# Working through mutations on an Fv against a planctomycete carboxypeptidase regulatory-like domain

The target is a carboxypeptidase regulatory-like domain-containing protein from Planctomycetaceae, and the sequence shown may be just one domain of it.

Target: MGTVSGVLKIDNKEFSSGEIHLTSVDQGAGASANLTAGGAFQIDGKLPVGDYKVYITKPSLGDVPPSEDGNPELRQPLKDVAKKYQSEATTDKVVTVSEGANTLDVELTP

The binder is an antibody Fv, with heavy chain (HC) and light chain (LC) variable domains.

Starting Fv: VH: QVQLQQPGAELVQPGTSVRLSCKASGYTFTKYLMHWVKQRPGQGLEWIGEIWVRWDYANYNEKFKTKATLTVDKSSSTAYMQLSSLTSEDSAVYYCTRYDHHTDGFDYWGQGTLVTVSA VL: DIQMTQSPASLSASVGETVTITCRASGNVDDNVAWYQQKQGKSPQLLVYNGVILADGVPSRFSGSESGTQYSLKINSLQPEDFGSYYCQHSFYLPFTFGSGTKLELK

This is the structural model for those sequences.
């Protein structure tokens, strides 16, 4: 079991929008965390040791106040995240969780 | 595990109202929007409107603004759509469907309620 | 309101063939386009979102593509379970609208 935190960068720039997801390649485990200032993230709890696919999604909309126009700007795709990284099925980014504390420097390409 | 449970059918008389239910389970109801979609027999899909569940706030397709009223009961995780002043044009299958902001798509659908407006 | 012009309205094909269905948006939808499959008597199921991203559990023979305001769904090597109706839909400006549908039938 390992704890996980880290920083997400895209094209060497910290990326602070949305959620980062880690899904185990072979153990049926997964977790997600919000991205915060500086691209920082922290997974609550511990994950089994192993390899994890990484993908990025938009933040949850349910806690955002509504408007008459339906908030179309909040519905835009993540333009700064390559589409392959926006789904578990298409991402090729893999990170490794080791026993103990993991501080991951996650780098995605444009 | 996400499920949206709708009654299968409603037989109603013209000029009356009906309230359709959609019981959600397997997720945190207030974190998502619920949408409603109409489909007349052998025809395509029409978007009726959305409800922002946490806020109990609805936006409507102008076509349905005087026909449909969307509400929620957060304590029972149930969305409702009331259809008023029913006519034969309202005979259709009505779906509730969850809007997933991560995909901007309707990722889970109820089985639909067939509303039949008979003379 | 943004309209989704879907074609063809119907399509006959055999198992093993490859088919393409298209939708054109009448305005900018910022790639917020989804594709749904609806089998006879069933509710719609999400296939593709954001124009090109396959939903979880959807076979890789399905693919979405985009060019400007045109969006396409391609089904390689049709299987018996692929026959049914297909709809595109935008989810950008209200109201959300669906294409008129494509009925894919066994030849």
């Amino acid at each position: 079991m390992g704890t996980v935190s880290g920083v997400l960068k895209i094209d060497n720039k910290e990326f602070s929008s949305g959620e980062i997801h880690l899904t185990s390649v072979d153990q049926g485990a997964g977790a997600s965390a919000n991205l915060t200032a500086g691209g920082a993230f922290q997974i609550d709890g511990k994950l089994p040791v192993g390899d994890y696919k990484v993908y990025i999604t938009k933040p949850s909309l349910g806690d955002v106040p509504p408007s008459e126009d339906g908030n179309p700007e909040l519905r835009q795709p993540l333009k700064d995240v390559a589409k392959k990284y926006q789904s578990e099925a298409t991402t090729d980014k893999v990170v490794t969780v080791s026993e103990g504390a993991n501080t991951l420097d996650v780098e995605l390409t444009p | 595990q996400v499920q949206l449970q709708q009654p299968g059918a409603e037989l109603v008389q013209p000029g009356t109202s009906v309230r359709l239910s959609c019981k959600a389970s397997g997720y945190t109801f207030t974190k998502y929007l619920m949408h409603w979609v109409k489909q007349r027999p052998g025809q395509g899909l029409e978007w009726i409107g959305e409800i922002w569940v946490r806020w109990d706030y609805a936006n409507y397709n102008e076509k349905f603004k005087t026909k449909a009223t969307l509400t929620v009961d957060k304590s029972s995780s149930t969305a409702y759509m009331q259809l008023s002043s029913l006519t034969s044009e309202d005979s259709a299958v009505y779906y509730c469907t969850r809007y997933d902001h991560h995909t901007d798509g309707f990722d889970y659908w109820g089985q639909g309620t067939l509303v039949t407006v008979s003379a | 309101d943004i309209q989704m012009t879907q074609s063809p309205a119907s399509l006959s094909a055999s198992v093993g063939e490859t088919v393409t269905i298209t939708c054109r948006a009448s305005g900018n939808v910022d790639d917020n386009v989804a594709w749904y499959q609806q089998k006879q008597g069933k509710s719609p199921q999400l296939l593709v979102y954001n124009g090109v991203i396959l939903a979880d559990g959807v076979p890789s023979r399905f693919s979405g593509s985009e060019s400007g305001t045109q969006y396409s769904l391609k089904i390689n090597s049709l299987q018996p379970e692929d026959f049914g109706s297909y709809y595109c839909q935008h989810s950008f400006y209200l109201p959300f609208t669906f294409g008129s549908g494509t009925k894919l039938e066994l030849k």

Residue numbers run sequentially along each chain. Both the structures and the effects described here are computed, and nothing has been checked at the bench.

The site is mostly a loop surface. Its centre is a run of small and greasy target residues, Leu61 and Val64 to Pro66, with Asp63, Glu68 and Asp69 nearby. Positive charges sit around it at the target's Lys58, Arg75, Lys79 and Lys83. At the start, HC Trp52 and Trp55 cover the greasy centre, HC Glu50 pairs with target Arg75, HC Arg54 pairs with target Asp63, and the LC loops lie over target Pro72 to Pro77. Each round below is compared with the template, meaning the best design so far.

## 1. LC Tyr49Gly, Phe92Tyr, Tyr93Asn and Phe96Tyr

In the template, LC Phe92 lies against the target's Pro72 and Gln76, LC Tyr93 against Pro72, and LC Phe96 against Arg75. LC Tyr49, a framework residue, only grazes Gln86 and Ser87.

When these four mutations are introduced, the complex with the target is predicted to be no different, so the template stays. Tyr92 keeps only Gln76, while Gly49 and Asn93 touch nothing steadily. Tyr96 stays on Arg75 and adds a hydrogen bond, which may help offset the lost contacts.

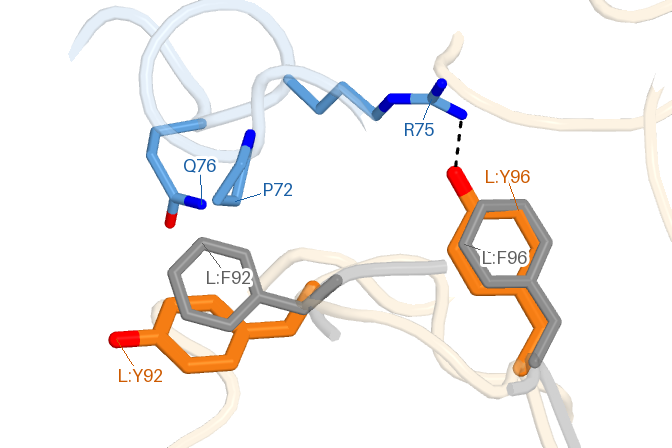
Close-up of LC Phe92Tyr and Phe96Tyr with target Pro72, Arg75 and Gln76; the old side chains are gray, the new ones orange and the target's residues blue. Here and below, any dashes link polar atoms that lie close in one sampled model; a bond that most other predictions lack is treated as absent in the text.

## 2. HC Asn59Arg and Tyr99Phe

HC Asn59, in CDR-H2, hydrogen-bonds to the backbone of target Ser67 and touches Glu68. HC Tyr99, in CDR-H3, lies on target Leu61 and hydrogen-bonds to Arg75.

Together, Asn59Arg and Tyr99Phe render the binder less sticky toward the target in the prediction, and the template is kept. The model can't place this complex reliably, so there are no new contacts to read. Phe99 has no hydroxyl to bond with Arg75, which may contribute, but the two mutations can't be separated.

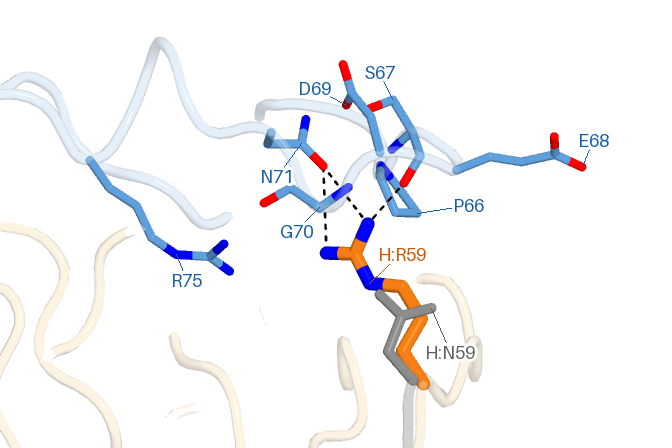
Close-up of HC Asn59Arg with target Pro66 to Asn71 and Arg75.

## 3. HC His101Asp

HC His101, in CDR-H3, hydrogen-bonds to the backbone of target Pro59 and sits against Ser60 and Leu61.

Predicted binding of the target after His101Asp remains comparable, and the template doesn't change. Asp101 still rests on Ser60 and Leu61 and hydrogen-bonds to the backbone of Leu61 instead. One polar contact replacing another probably explains the even result.

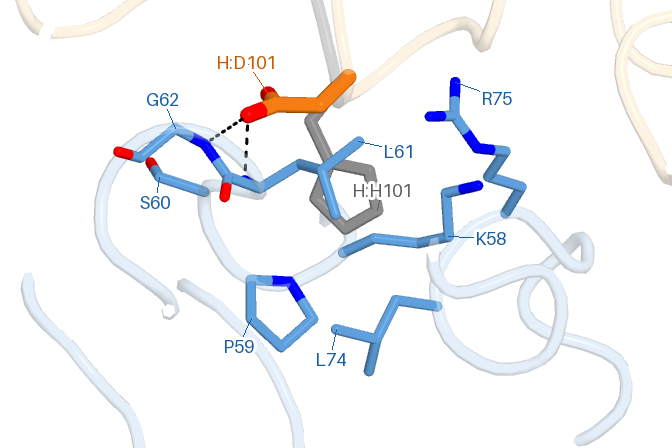
Close-up of HC His101Asp with target Lys58 to Gly62, Leu74 and Arg75.

## 4. HC Tyr57Ala

HC Tyr57, in CDR-H2, lies across the target's Pro66 and Ser67.

When Tyr57Ala is introduced, the complex is predicted to be no different, so the template stands. Ala57 is too small to do more than brush Pro66. Elsewhere, HC His102 gains a hydrogen bond to target Glu19, which may make up for the lost surface.

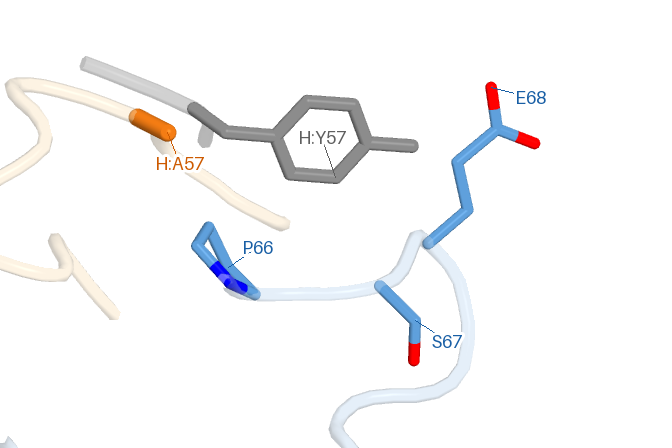
Close-up of HC Tyr57Ala with target Pro66, Ser67 and Glu68.

## 5. HC Lys31Tyr

HC Lys31, in CDR-H1, uses its backbone to hydrogen-bond with target Ser60 and Gly62.

Lys31Tyr renders the binder stickier toward the target, according to the prediction, and it joins the template. Oddly, Tyr31 makes no steady contact itself. HC Arg54 and Tyr57 gain hydrogen bonds to the backbones of target Gly62 and Glu68, while HC Leu33 and Trp52 lose some packing. These mixed changes don't clearly explain the gain.

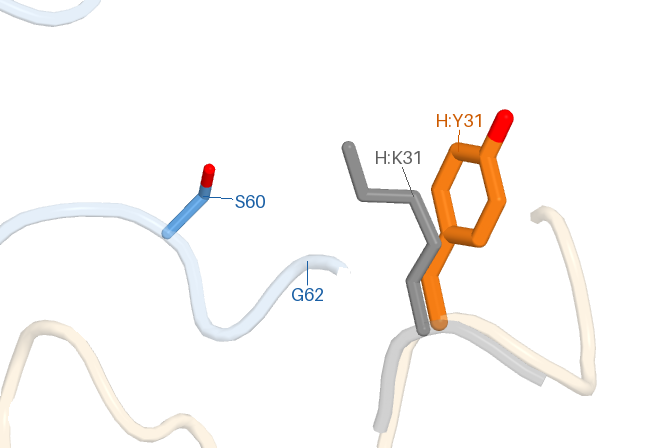
Close-up of HC Lys31Tyr with target Ser60 and Gly62.

## 6. LC Asn32Glu and Phe92Tyr

LC Asn32, in CDR-L1, hydrogen-bonds to the backbone of target Arg75 and rests on that residue. LC Phe92 now covers the target's Pro72, Arg75 and Gln76, and its backbone bonds to Arg75.

Predicted binding of the target after this pair deteriorates badly, and the template is retained. No dependable arrangement of the complex emerges, so the contacts can't say why. Phe92Tyr was tolerated among the mutations of round 1, but that doesn't settle which change is at fault here.

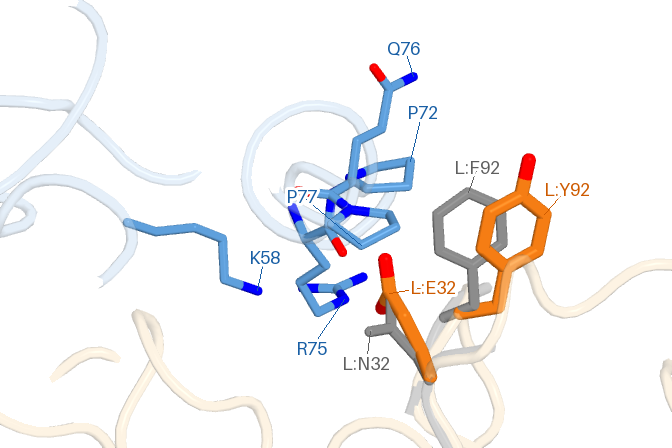
Close-up of LC Asn32Glu and Phe92Tyr, laid onto the earlier design's pose, with target Lys58, Pro72 and Arg75 to Pro77.

## 7. HC Leu33Tyr and Arg54Gly, LC Asp30Asn and Ser91Gln

HC Arg54 forms a salt bridge with target Asp63 and hydrogen-bonds to the backbone of Gly62. LC Asp30 pairs with target Lys79 and touches Pro77. HC Leu33 just reaches Leu61, and LC Ser91 bonds to Arg75 through its backbone.

When all four are introduced, the complex is predicted to be weaker, and none is carried forward. Tyr33 does cover Leu61, Gln91 keeps the backbone bond, and Asn30 switches to Gln76. Gly54 touches nothing steadily. Losing two charge pairs at once is a plausible cause, though the set can't be untangled.

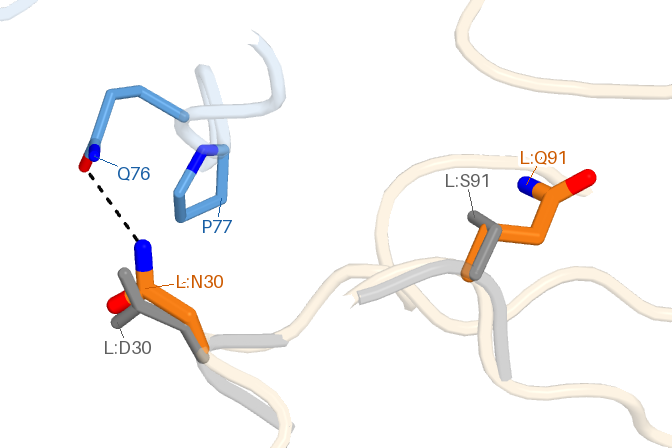
Close-up of LC Asp30Asn and Ser91Gln, with the old binder laid onto the new pose, and target Gln76 and Pro77.

## 8. HC Tyr99Ser and LC Phe92Leu

HC Tyr99 now has only a marginal contact with target Arg75. LC Phe92 still covers Pro72, Arg75 and Gln76.

Together, Tyr99Ser and Phe92Leu render the binder no more or less sticky toward the target in the prediction, so the template holds. Ser99 makes no steady contact, but Leu92 covers the same three target residues. That suggests a greasy side chain at LC 92 need not be aromatic.

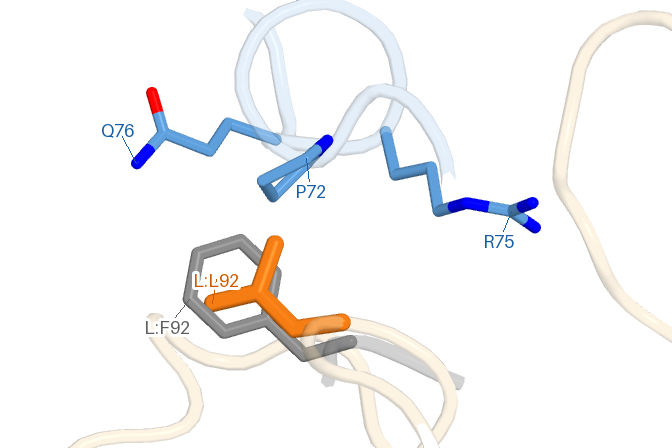
Close-up of LC Phe92Leu with target Pro72, Arg75 and Gln76.

## 9. HC Tyr31Glu, His101Asn and Asp104Gly, LC Asn32Glu

HC Asp104 forms a salt bridge with target Lys58 and lies on Arg75. HC His101 bonds to the backbone of Pro59 and touches Lys58, Leu61 and Leu74. LC Asn32 bonds to the backbone of Arg75, and HC Tyr31 has no steady contact.

Predicted binding of the target after this set improves greatly, and all four mutations enter the template. LC Glu32 now pairs with target Lys58, taking over from the lost Asp104. Asn101 hydrogen-bonds to the backbones of Pro59 and Leu74, while Glu31 has only glancing contacts. Moving the negative charge to the light chain may help, but the gain belongs to the set.

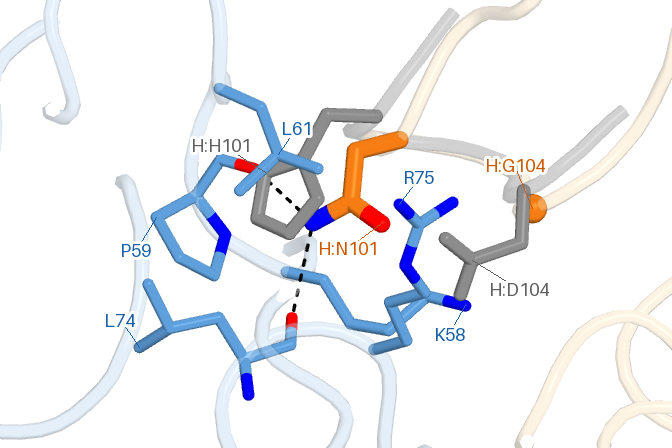
Close-up of HC His101Asn and Asp104Gly with target Lys58, Pro59, Leu61, Leu74 and Arg75.

## 10. LC Glu32Val

LC Glu32 pairs with target Lys58 and rests on Arg75 and Pro77.

When Glu32Val is introduced, the complex is predicted to be weaker, and Glu32 stays in the template. Val32 keeps only Pro77. It can't pair with a lysine, so the lost salt bridge is the likely reason.

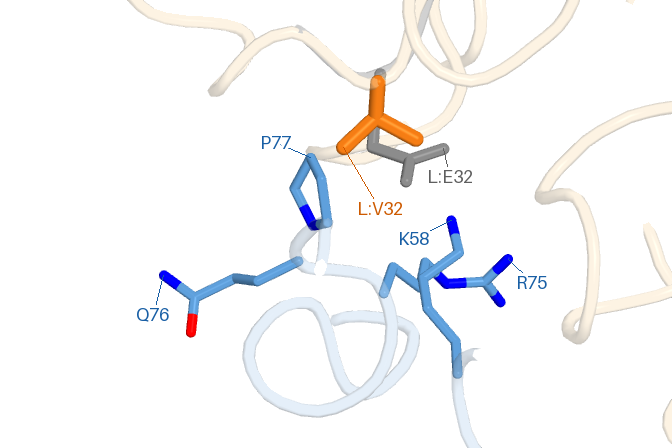
Close-up of LC Glu32Val with target Lys58, Arg75, Gln76 and Pro77.

## 11. HC Asn101His and LC Glu32Ser

HC Asn101 bonds to the backbones of target Pro59 and Leu74 and touches Leu61. LC Glu32 holds Lys58.

Together, Asn101His and Glu32Ser render the binder far less sticky toward the target in the prediction, so the template is unchanged. His101 keeps the Pro59 bond and touches Leu61 and Leu74, while Ser32 bonds to the backbone of Arg75. Ser32 carries no charge for Lys58, which fits round 10, but the share owed to His101 is unknown.

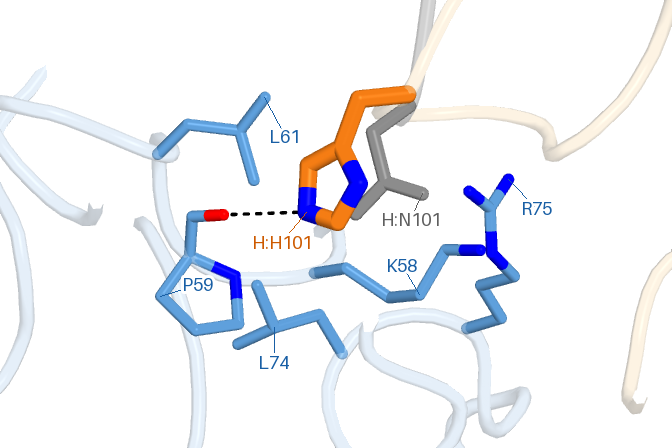
Close-up of HC Asn101His with target Lys58, Pro59, Leu61, Leu74 and Arg75.

## 12. LC Leu94Arg

LC Leu94, in CDR-L3, sits against the target's Asp69 and Gly70.

Predicted binding of the target after Leu94Arg deteriorates sharply, and Leu94 is kept. Arg94 finds no steady contact, even with acidic Asp69 nearby. The HC Glu50 salt bridge with target Arg75 also disappears, and HC Trp52 shifts its packing. A long, charged side chain probably fits poorly where a compact greasy one sat.

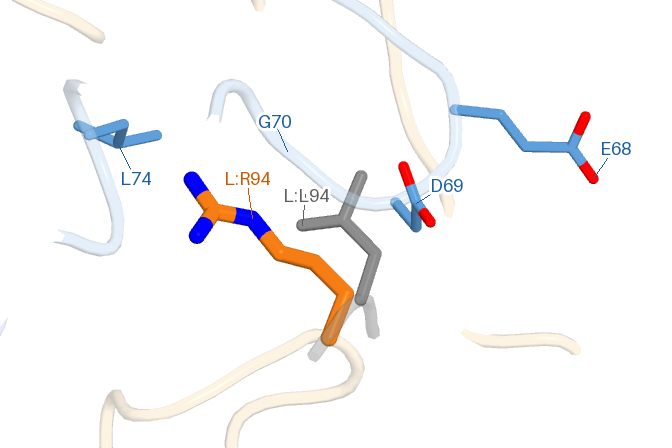
Close-up of LC Leu94Arg with target Glu68, Asp69, Gly70 and Leu74.

## 13. HC Asn59Gln and LC Phe92Leu

HC Asn59 bonds to the backbone of target Ser67 and touches Glu68. LC Phe92 lies on Pro72 and Gln76.

When the pair is introduced, the complex is predicted to be tighter, and both mutations join the template. Gln59 keeps the Ser67 bond but gives up Glu68. Leu92 covers Pro72 and Gln76 and adds Arg75. Both replacements preserve the character of the old side chain, though the contacts don't show which one matters more.

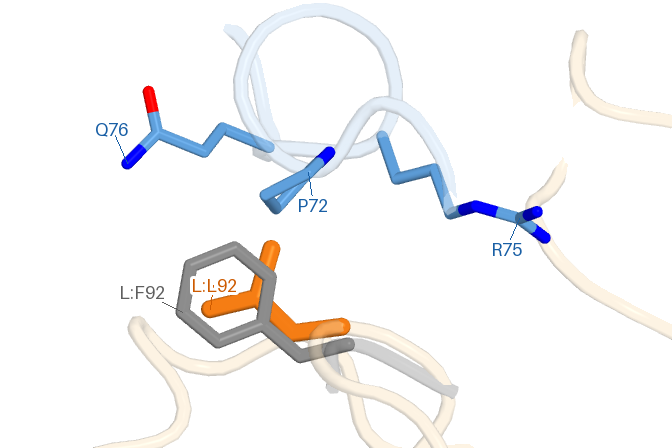
Close-up of LC Phe92Leu with target Pro72, Arg75 and Gln76.

## 14. LC Asp30Ser

LC Asp30, in CDR-L1, hydrogen-bonds to target Gln76 in the current template.

Asp30Ser renders the binder no more or less sticky toward the target in the prediction, and Asp30 stays. Ser30 only skims Gln76, Pro77 and Lys79. The single bond it gives up seems to count for little here.

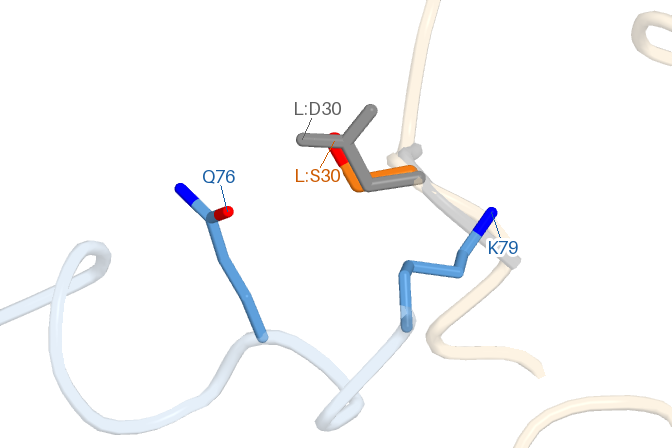
Close-up of LC Asp30Ser with target Gln76 and Lys79.

## 15. HC Trp55Ile

HC Trp55, in CDR-H2, covers the target's Val64, Pro65 and Pro66 and hydrogen-bonds to the backbone of Val64.

Predicted binding of the target after Trp55Ile deteriorates severely, so Trp55 remains. Ile55 reaches only Pro66. Isoleucine is greasy, but it is smaller than tryptophan and has no side-chain group for the hydrogen bond, which likely explains the drop.

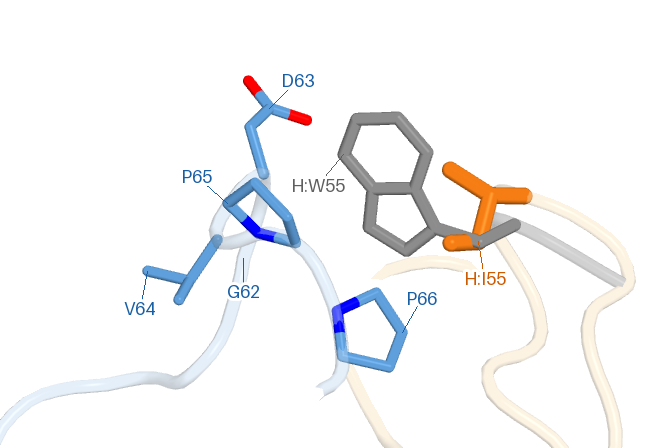
Close-up of HC Trp55Ile with target Gly62 to Pro66.

## 16. HC Tyr57Trp and LC Asp30Asn

HC Tyr57 rests on target Pro66, and LC Asp30 bonds to Gln76.

When both are introduced, the complex is predicted to be no different, and the template is kept. Trp57 spreads over Pro66, Ser67 and Glu68, and Asn30 bonds to both Gln76 and Lys79. The extra contacts bring no predicted gain, and nothing in them explains why.

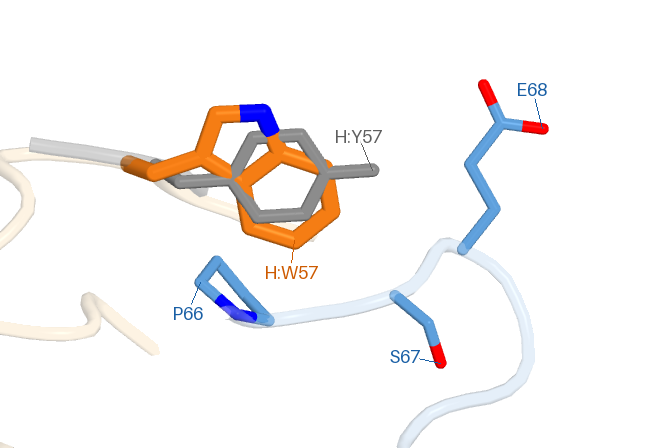
Close-up of HC Tyr57Trp with target Pro66, Ser67 and Glu68.

## The overall best, and what this target wants

The best design is the template after round 13. It carries HC Lys31Glu, Asn59Gln, His101Asn and Asp104Gly, with LC Asn32Glu and Phe92Leu, and is predicted to bind far more tightly than the start.

Final Fv: VH: QVQLQQPGAELVQPGTSVRLSCKASGYTFTEYLMHWVKQRPGQGLEWIGEIWVRWDYAQYNEKFKTKATLTVDKSSSTAYMQLSSLTSEDSAVYYCTRYDNHTGGFDYWGQGTLVTVSA VL: DIQMTQSPASLSASVGETVTITCRASGNVDDEVAWYQQKQGKSPQLLVYNGVILADGVPSRFSGSESGTQYSLKINSLQPEDFGSYYCQHSLYLPFTFGSGTKLELK

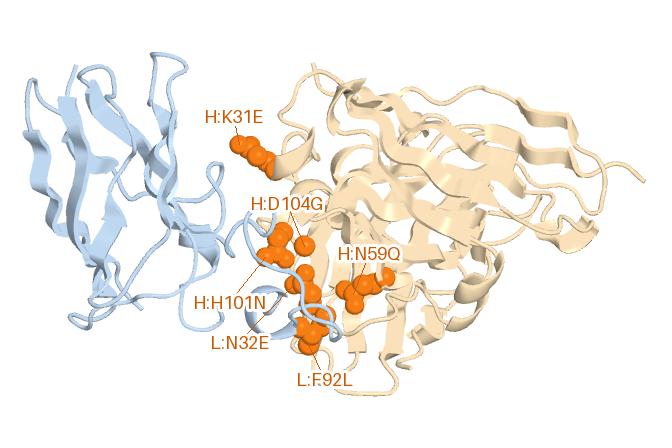
The whole final complex, with the target in pale blue, the binder in pale orange and the side chains that differ from the start as orange spheres.

The predictions favor a large aromatic at HC 55, over target Val64 to Pro66, that can also hydrogen-bond to the Val64 backbone. HC Trp52 covers the neighbouring surface but is never tested. At LC 32 they favor a negative charge facing target Lys58, at least once HC Asp104 is gone; with Asp104 present, Glu32 was tried only alongside Phe92Tyr, and that pair did badly.

LC 94 wants something compact and greasy, and arginine is best avoided. LC 92 accepts leucine or phenylalanine, while tyrosine gives mixed results. At HC 59, a neutral polar side chain that reaches the Ser67 backbone looks suitable, and arginine is suspect but untested alone. Asparagine at HC 101 belongs to the best design, though its own contribution is never isolated.

HC 57 and LC 30 look forgiving, so they are poor places to seek large gains. HC Glu50 and Arg54 form charge pairs with target Arg75 and Asp63 that seem worth keeping, although neither is tested by itself. The broader lesson is to match charge at the edges, keep the greasy centre covered, and not assume that more contacts mean tighter predicted binding.